# Shaping a minibinder against Rru_A2770

The starting design is a 63-residue helical minibinder that lays two helices against the UPF0262 protein Rru_A2770 from Rhodospirillum rubrum. All structures and binding outcomes here are predictions, with no experimental measurements behind them.

Target sequence: MEEGELKDTDHLIDIQLDEVTFVRRRPEVEHERAVAIFDLLEDNHFGIKGFQGPFRLVLSLAENRLLFDIRDGEDKPLRKVILSLRPFRMIVKDYFMICESYFSAIRSMTPAQIEAIDMGRRGLHNEGGAVLKERLAGKVVVDHDTARRLFTLICVLHARG

Starting binder sequence: SESELIIKLKKMLEFADGQSISELERYVRRARELVEKAEDPEERREAEELLRQLEEKLRKKKQ

Predicted complex (target, then binder):
């Protein structure tokens, strides 16, 4: 189990989304980006075998491929991991629909409606995080919470496309 | 090179304009905690400046 191989220093100290024309004019995307990055940097567990943390990560998306550009704490390249977005396609679509609904309607919703949307968001976070962790197995070691938050950033990148 | 503490403060500042007053208040509280943890004088001076900028953003948003 890769989780048992994380060392105390194995965490991300910085995360960047490398998008040339990312749309900052969509408030729900900007909000989700900020929340995910803030929560990740507060507490995360991220490692690669054979290297000691802390790490830096640059995420980018091109042609339905997700690139994890992993660097050491001094910003020196260590490893690049490329994943297909196919396993995430429906989850990402559903997640973004729920986030858009949440952001645009939260002030007019009843507490029960908000709770239902929050439960749906958590379910999609868990599902997307689980798929990501499995696809990273053997390449990158992450715990469940870190995978969930990274999945949110993948959704943010996909919003452009 | 750049410390974790400074990286966190810079990220807070990057996202500050898009945050509600209550979220920005939480950022400021967390930033104050980070400043107190700064061990190096140069790090503390930079952290204090970033905190000041964050506090100014909160003040403007409350106006």
């Amino acid at each position: 189990m890769e989780e048992g191989e994380l060392k105390d220093t194995d965490h991300l100290i910085d995360i960047q989304l490398d998008e040339v024309t990312f749309v900052r004019r969509r408030p729900e995307v900007e909000h989700e980006r900020a929340v995910a990055i803030f929560d990740l940097l507060e507490d995360n567990h991220f490692g690669i075998k054979g290297f000691q943390g802390p790490f830096r990560l640059v995420l980018s998306l091109a042609e339905n491929r997700l690139l994890f550009d992993i660097r050491d704490g001094e910003d020196k390249p260590l490893r690049k991991v490329i994943l297909s977005l196919r396993p995430f396609r429906m989850i990402v679509k559903d997640y973004f629909m729920i986030c858009e609904s949440y952001f645009s309607a939260i002030r007019s919703m009843t507490p029960a409606q908000i709770e239902a949307i929050d439960m749906g968001r958590r379910g999609l976070h868990n599902e997307g995080g689980a798929v990501l962790k499995e696809r990273l197995a053997g390449k990158v070691v992450v715990d469940h919470d870190t995978a969930r938050r990274l999945f949110t950033l993948i959704c943010v990148l996909h919003a452009r496309g | 090179s750049e410390s974790e503490l400074i990286i966190k403060l810079k990220k807070m500042l990057e996202f500050a304009d898009g945050q509600s007053i209550s979220e920005l208040e939480r950022y400021v509280r967390r930033a104050r905690e980070l400043v107190e943890k700064a061990e190096d004088p140069e790090e503390r001076r930079e952290a204090e400046e970033l905190l000041r900028q964050l506090e100014e953003k909160l003040r403007k948003k409350k106006q």

The binder's first helix runs from a target loop and strand across to a target helix. Binder E4 hydrogen-bonds to target H11, and binder I7 rests on target I13 and D14. Binder K11 forms a salt bridge with target D14 and a hydrogen bond to the backbone of target I15. Further along, binder M12 meets target F38, and binder F15 covers target A34 and I37. From the binder's second helix, E23 lies against target H31 and R30 pairs with target E42.

## The first helix and the turn beyond it

The first design combines two binder substitutions, M12Y and S20D. M12 sits against target F38, while S20, in the loop between the helices, has no lasting contact with the target. The pair is predicted to bind better and becomes the current lead. Y12 keeps the contact with F38 and adds a hydrogen bond to target E42, whereas D20 stays clear. A ring that packs while its hydroxyl reaches a carboxylate is the likelier explanation, though this design cannot separate the two substitutions.

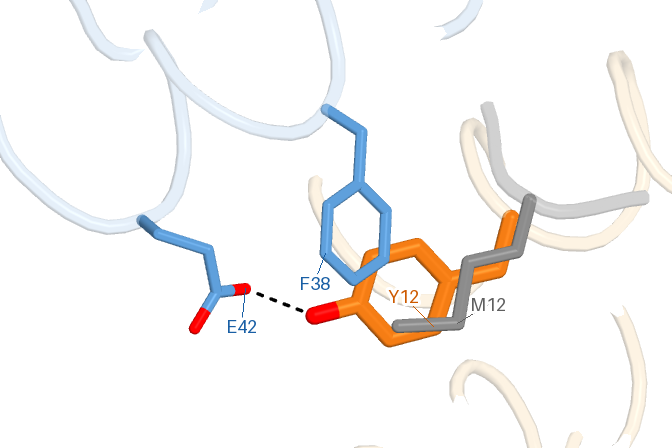
Binder M12Y beside target F38 and E42, with the old side chain in gray, the new one in orange and target residues in blue. These views use one predicted model apiece and draw its polar contacts as dashes; a bond that most other predictions lack is treated as absent in the text.

K8Y replaces a binder lysine that, in the current lead, lies along target L41 and hydrogen-bonds to its backbone. Predicted binding is far worse, and K8 stays. The binder can no longer be placed reliably, so there are no new contacts to interpret. A rigid ring may simply fit poorly where a flexible amine reached the end of the target helix.

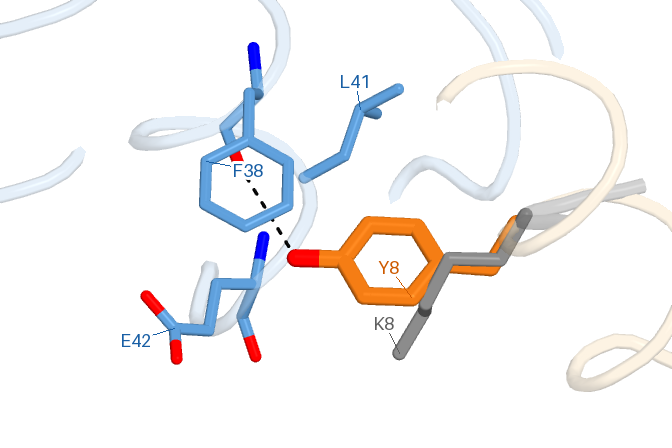
Binder K8Y, shown with target F38, L41 and E42.

G18F and S22D change two binder positions flanking the loop, neither in regular contact with the target. Together they are predicted to be neutral and are not kept. The binder shifts, bringing F18 against target H31, Y102, F103 and I106, while binder D22 and E23 form salt bridges with target R122. The contacts do not explain why these additions bring no net gain.

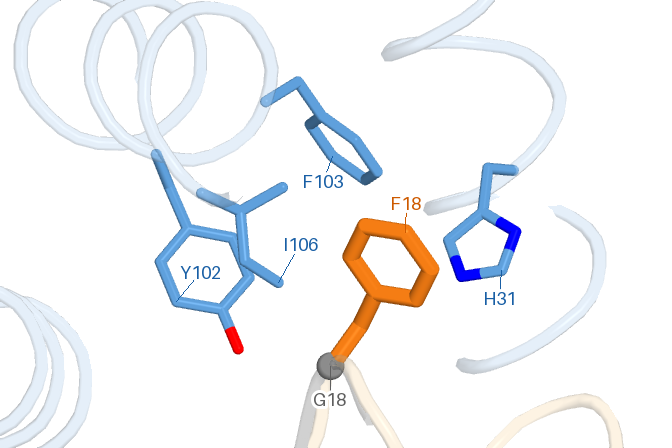
Binder G18F among target H31, Y102, F103 and I106, with the old binder superposed on the new pose.

K8S shortens the binder side chain that reaches target L41 and its backbone. This design is predicted to bind more weakly and is set aside. S8 finds no stable partner, and the binder moves, with its S22 picking up a hydrogen bond to target R122. Taken with the tyrosine result, this suggests that position 8 needs both reach and flexibility.

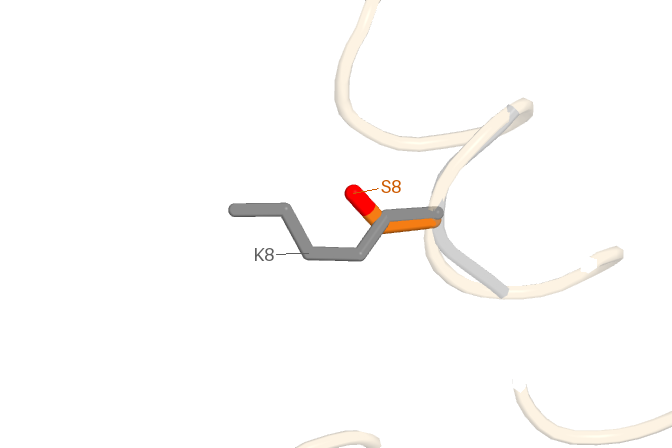
Binder K8S, with the old binder overlaid on the new pose and no target residue near enough to draw.

K11S removes the binder lysine that bridges to target D14, bonds to the I15 backbone and leans on L41. Predicted binding is essentially unchanged, and the current lead keeps its lysine. In a shifted pose, S11 touches target F38 and binder E23 pairs with target R122. These contacts may compensate for the lost link to the strand.

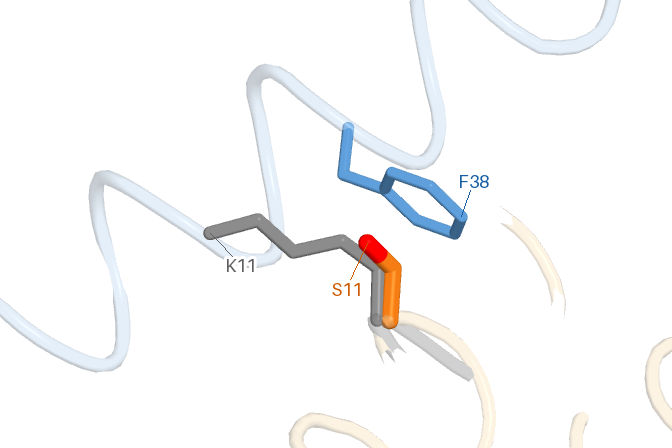
Binder K11S near target F38, with the old binder superposed on the new pose.

K11F puts an aromatic ring in place of the same lysine, with its contacts to target D14, I15 and L41. The substitution is predicted to be strongly deleterious and is dropped. No dependable binding arrangement emerges. Since serine also removes the charge and is tolerated, the ring's bulk or hydrophobicity is the more probable problem.

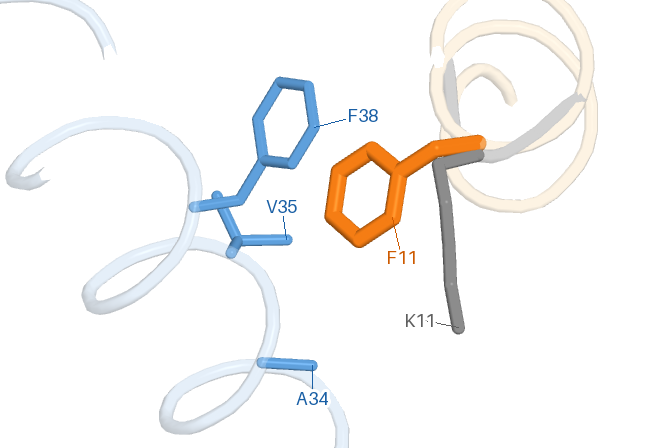
Binder K11F with target A34, V35 and F38, the old binder overlaid on the new pose.

## The loop and second helix

The next design combines G18F, Q19M and E23D. Binder G18 has no consistent partner, Q19 only grazes target A34, and E23 hydrogen-bonds to target H31. The combination is predicted to bind more tightly, and all three pass into the current lead. With a shift in pose, F18 rests on target R24 and E30, M19 lies against target H31 and F38, and D23 preserves the bond to H31. Added nonpolar packing around the loop plausibly helps, but no single substitution can take the credit.

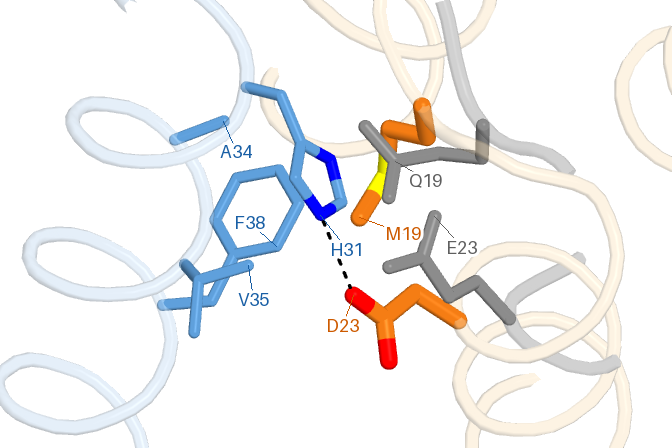
Binder Q19M and E23D facing target H31, A34, V35 and F38.

F18Y, M19E and D23E revisit those binder positions, altering the ring on target R24 and E30, the methionine on target H31 and F38, and the aspartate bonded to H31. This design is predicted to bind far worse and is discarded. The binder adopts a different pose, with Y18 against target H31, V35 and F103. Binder E23 pairs with target R148 and R149, but both new glutamates lie near target D39. Charge repulsion and the loss of methionine packing could each contribute.

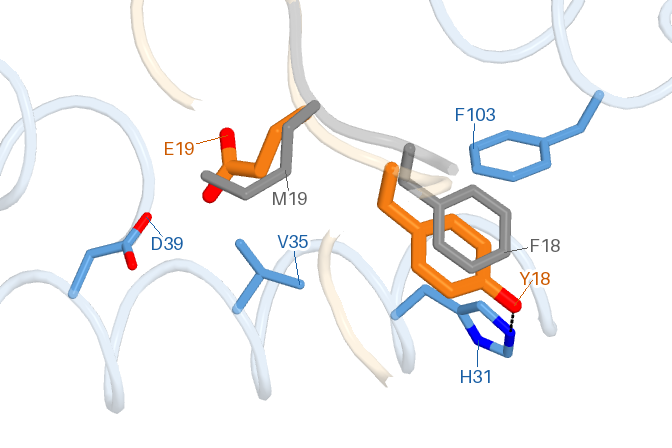
Binder F18Y and M19E with target H31, V35, D39 and F103, the old binder superposed on the new pose.

D23Q alone exchanges the binder aspartate bonded to target H31 for a longer, neutral amide. Much weaker binding is predicted, so D23 remains. Q23 merely brushes target V35 and D39, and as the binder shifts, its distant E4 loses hold of target H11 and I13. Both aspartate and the earlier glutamate can bond to H31, which suggests that a carboxylate here helps keep the whole interface in register.

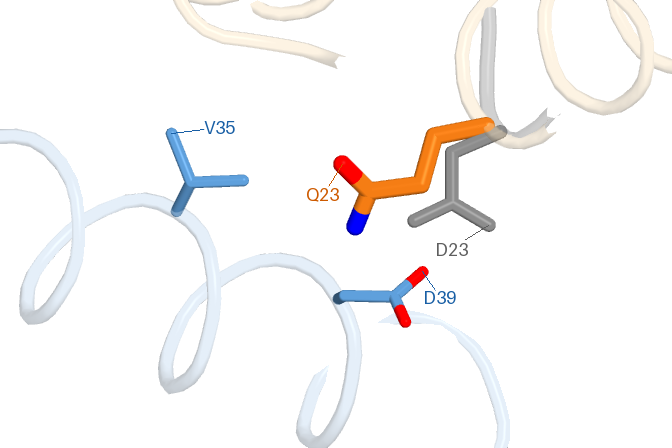
Binder D23Q near target V35 and D39, with the old binder overlaid on the new pose.

Further along the binder's second helix, L34K replaces a leucine with no persistent target contact. It is predicted to be beneficial and joins the current lead. K34 makes no persistent contact in this model either, and the salt bridge from binder R30 to target E42 disappears, so the contacts do not account for the gain. One possibility is general attraction between the added positive charge and the acidic end of the target helix.

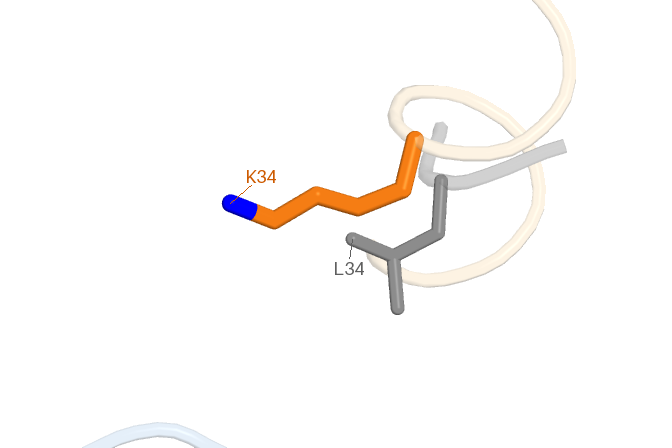
Binder L34K, with no target residue close enough to draw.

## Along the target helix

F15L trims the binder ring that covers target R33, A34, I37 and F38. The predicted effect is neutral, and F15 is retained. L15 still touches A34 and I37. Elsewhere contacts are traded: binder S1 gains a hydrogen bond to target E74, for example, while binder Y12 loses its bond to target E42. A smaller aliphatic group seems sufficient for this patch.

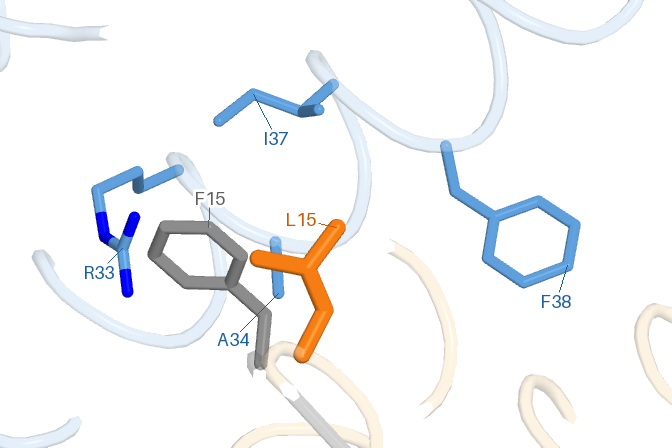
Binder F15L over target R33, A34, I37 and F38.

Y12V replaces the binder tyrosine that lies on target F38 and bonds to target E42. The design is predicted to bind worse and is not carried forward. V12 still reaches F38 but cannot supply the hydrogen bond, and binder K8 and K11 both lose their packing against target L41. This supports a role for tyrosine's size, its hydroxyl or both.

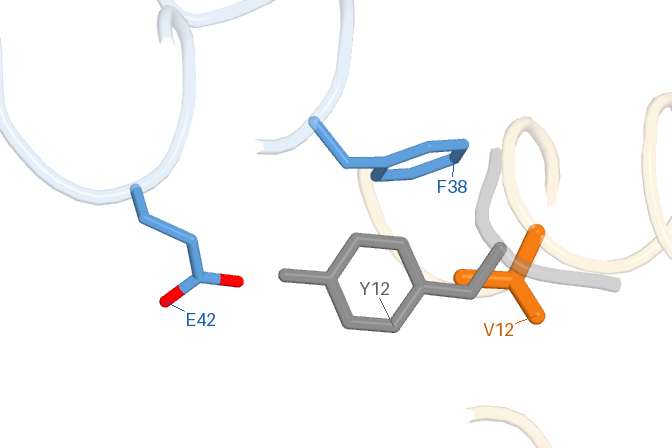
Binder Y12V beside target F38 and E42.

F15I and F18Y alter two binder rings, the first spanning target R33, A34, I37 and F38, the second resting on target E30. The pair is predicted to bind about as well as the current lead, which stands. I15 holds A34, I37 and F38, and Y18 stays on E30. Both appear to preserve the main packing, and the added hydroxyl brings no evident benefit.

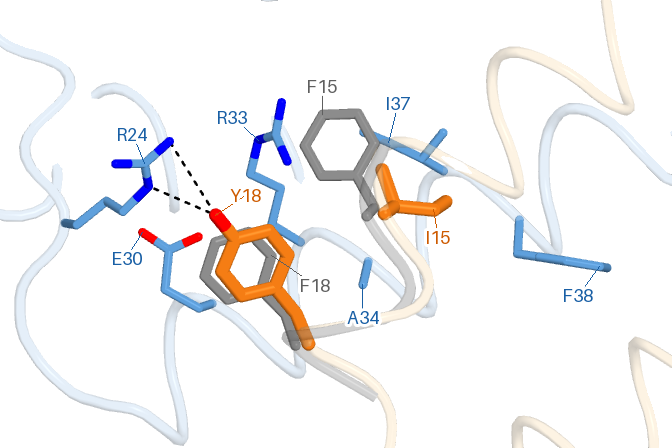
Binder F15I and F18Y with target R24, E30, R33, A34, I37 and F38.

On the binder's second helix, Y27M removes a tyrosine that contacts target F38 and E42 and hydrogen-bonds to target D39. Tighter binding is predicted, making this the current lead. M27 touches only F38, but binder R26 now joins it there and binder D23 settles against target V35. Binder K8 regains its bond to the target L41 backbone while giving up other contacts. A flexible methionine may let its neighbors fit more closely, outweighing the lost bond to D39.

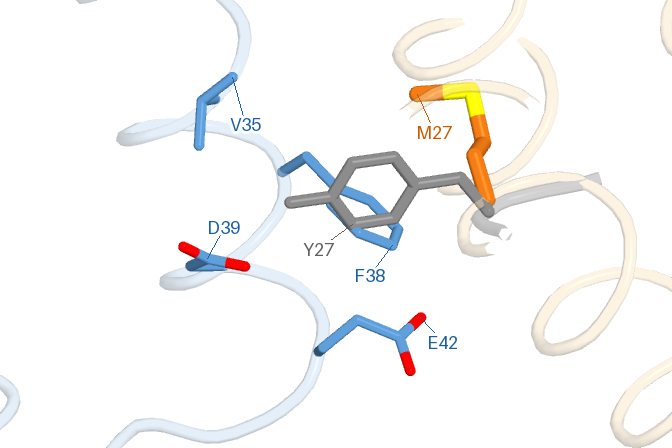
Binder Y27M facing target V35, F38, D39 and E42.

F15Q introduces a polar side chain where the binder ring now touches target R33, A34 and I37. It is predicted to bind slightly better and is adopted. Q15 keeps the packing on A34 and I37 and hydrogen-bonds to R33, while binder I7 recovers its contact with target D14. As with leucine and isoleucine, a modest carbon chain seems to cover the patch, and the amide may add a little at its polar edge.

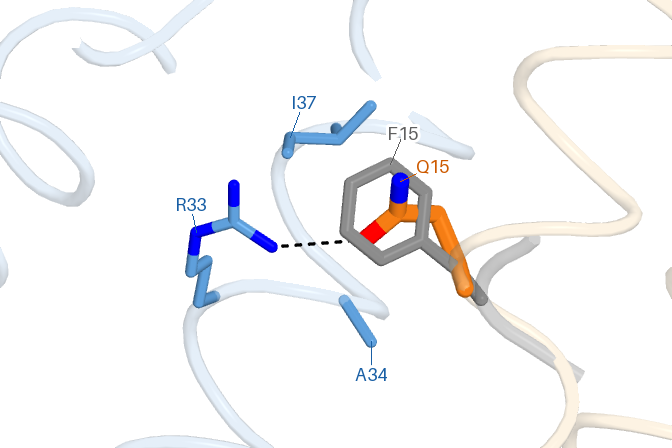
Binder F15Q against target R33, A34 and I37.

Y12M and M27K change two binder residues that share target F38, with Y12 also touching target L41 and bonding to target E42. The combination is predicted to be severely deleterious, leaving the current lead in place. The model gives no trustworthy placement for the binder. Removing the tyrosine while putting a charge beside F38 may disrupt the central packing, though their separate effects are unknown.

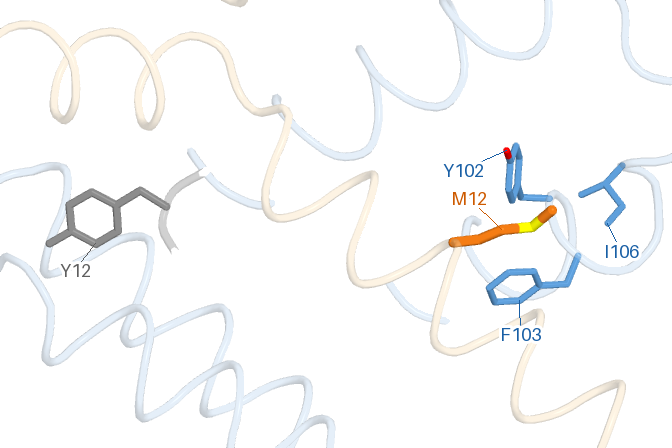
Binder Y12M with target Y102, F103 and I106, the old binder superposed on the new pose.

## The interface as a whole

The best design overall is the one produced by F15Q. It carries M12Y, F15Q, G18F, Q19M, S20D, E23D, Y27M and L34K, and is predicted to bind far better than the start, with a confidently modelled interface.

Final binder sequence: SESELIIKLKKYLEQADFMDISDLERMVRRAREKVEKAEDPEERREAEELLRQLEEKLRKKKQ

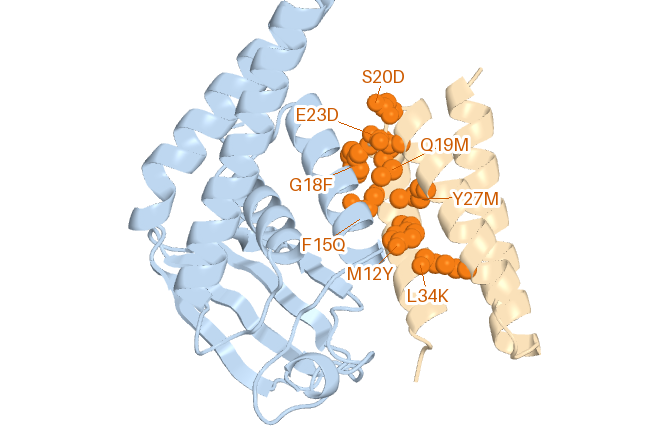
The final complex, with the target in pale blue, the binder in pale orange and side chains that differ from the start as orange spheres.

The predictions favor a binder that surrounds target F38 with nonpolar packing. Binder Y12 provides a ring and a hydrogen bond to target E42, while flexible methionines at 19 and 27 close in alongside it. Positive charge suits the neighboring acidic edge: in the final model, binder R26 pairs with target D39, and binder R30 and K34 both pair with target E42.

Around that center, the models favor a long, flexible lysine at binder position 8 for the target L41 backbone and a carboxylate at 23 for target H31. Binder E4, I7 and K11 hold the target's loop and strand, although serine is tolerated at 11. Binder position 15 accepts several side chains that cover target A34 and I37, with a slight preference for glutamine, and position 18 accommodates phenylalanine or tyrosine against target E30.

The predictions argue against aromatic rings at binder positions 8 and 11, short side chains at 8 and 12, and a neutral amide at 23. Glutamate at 19 and lysine at 27 also look risky, though each appears only alongside other substitutions.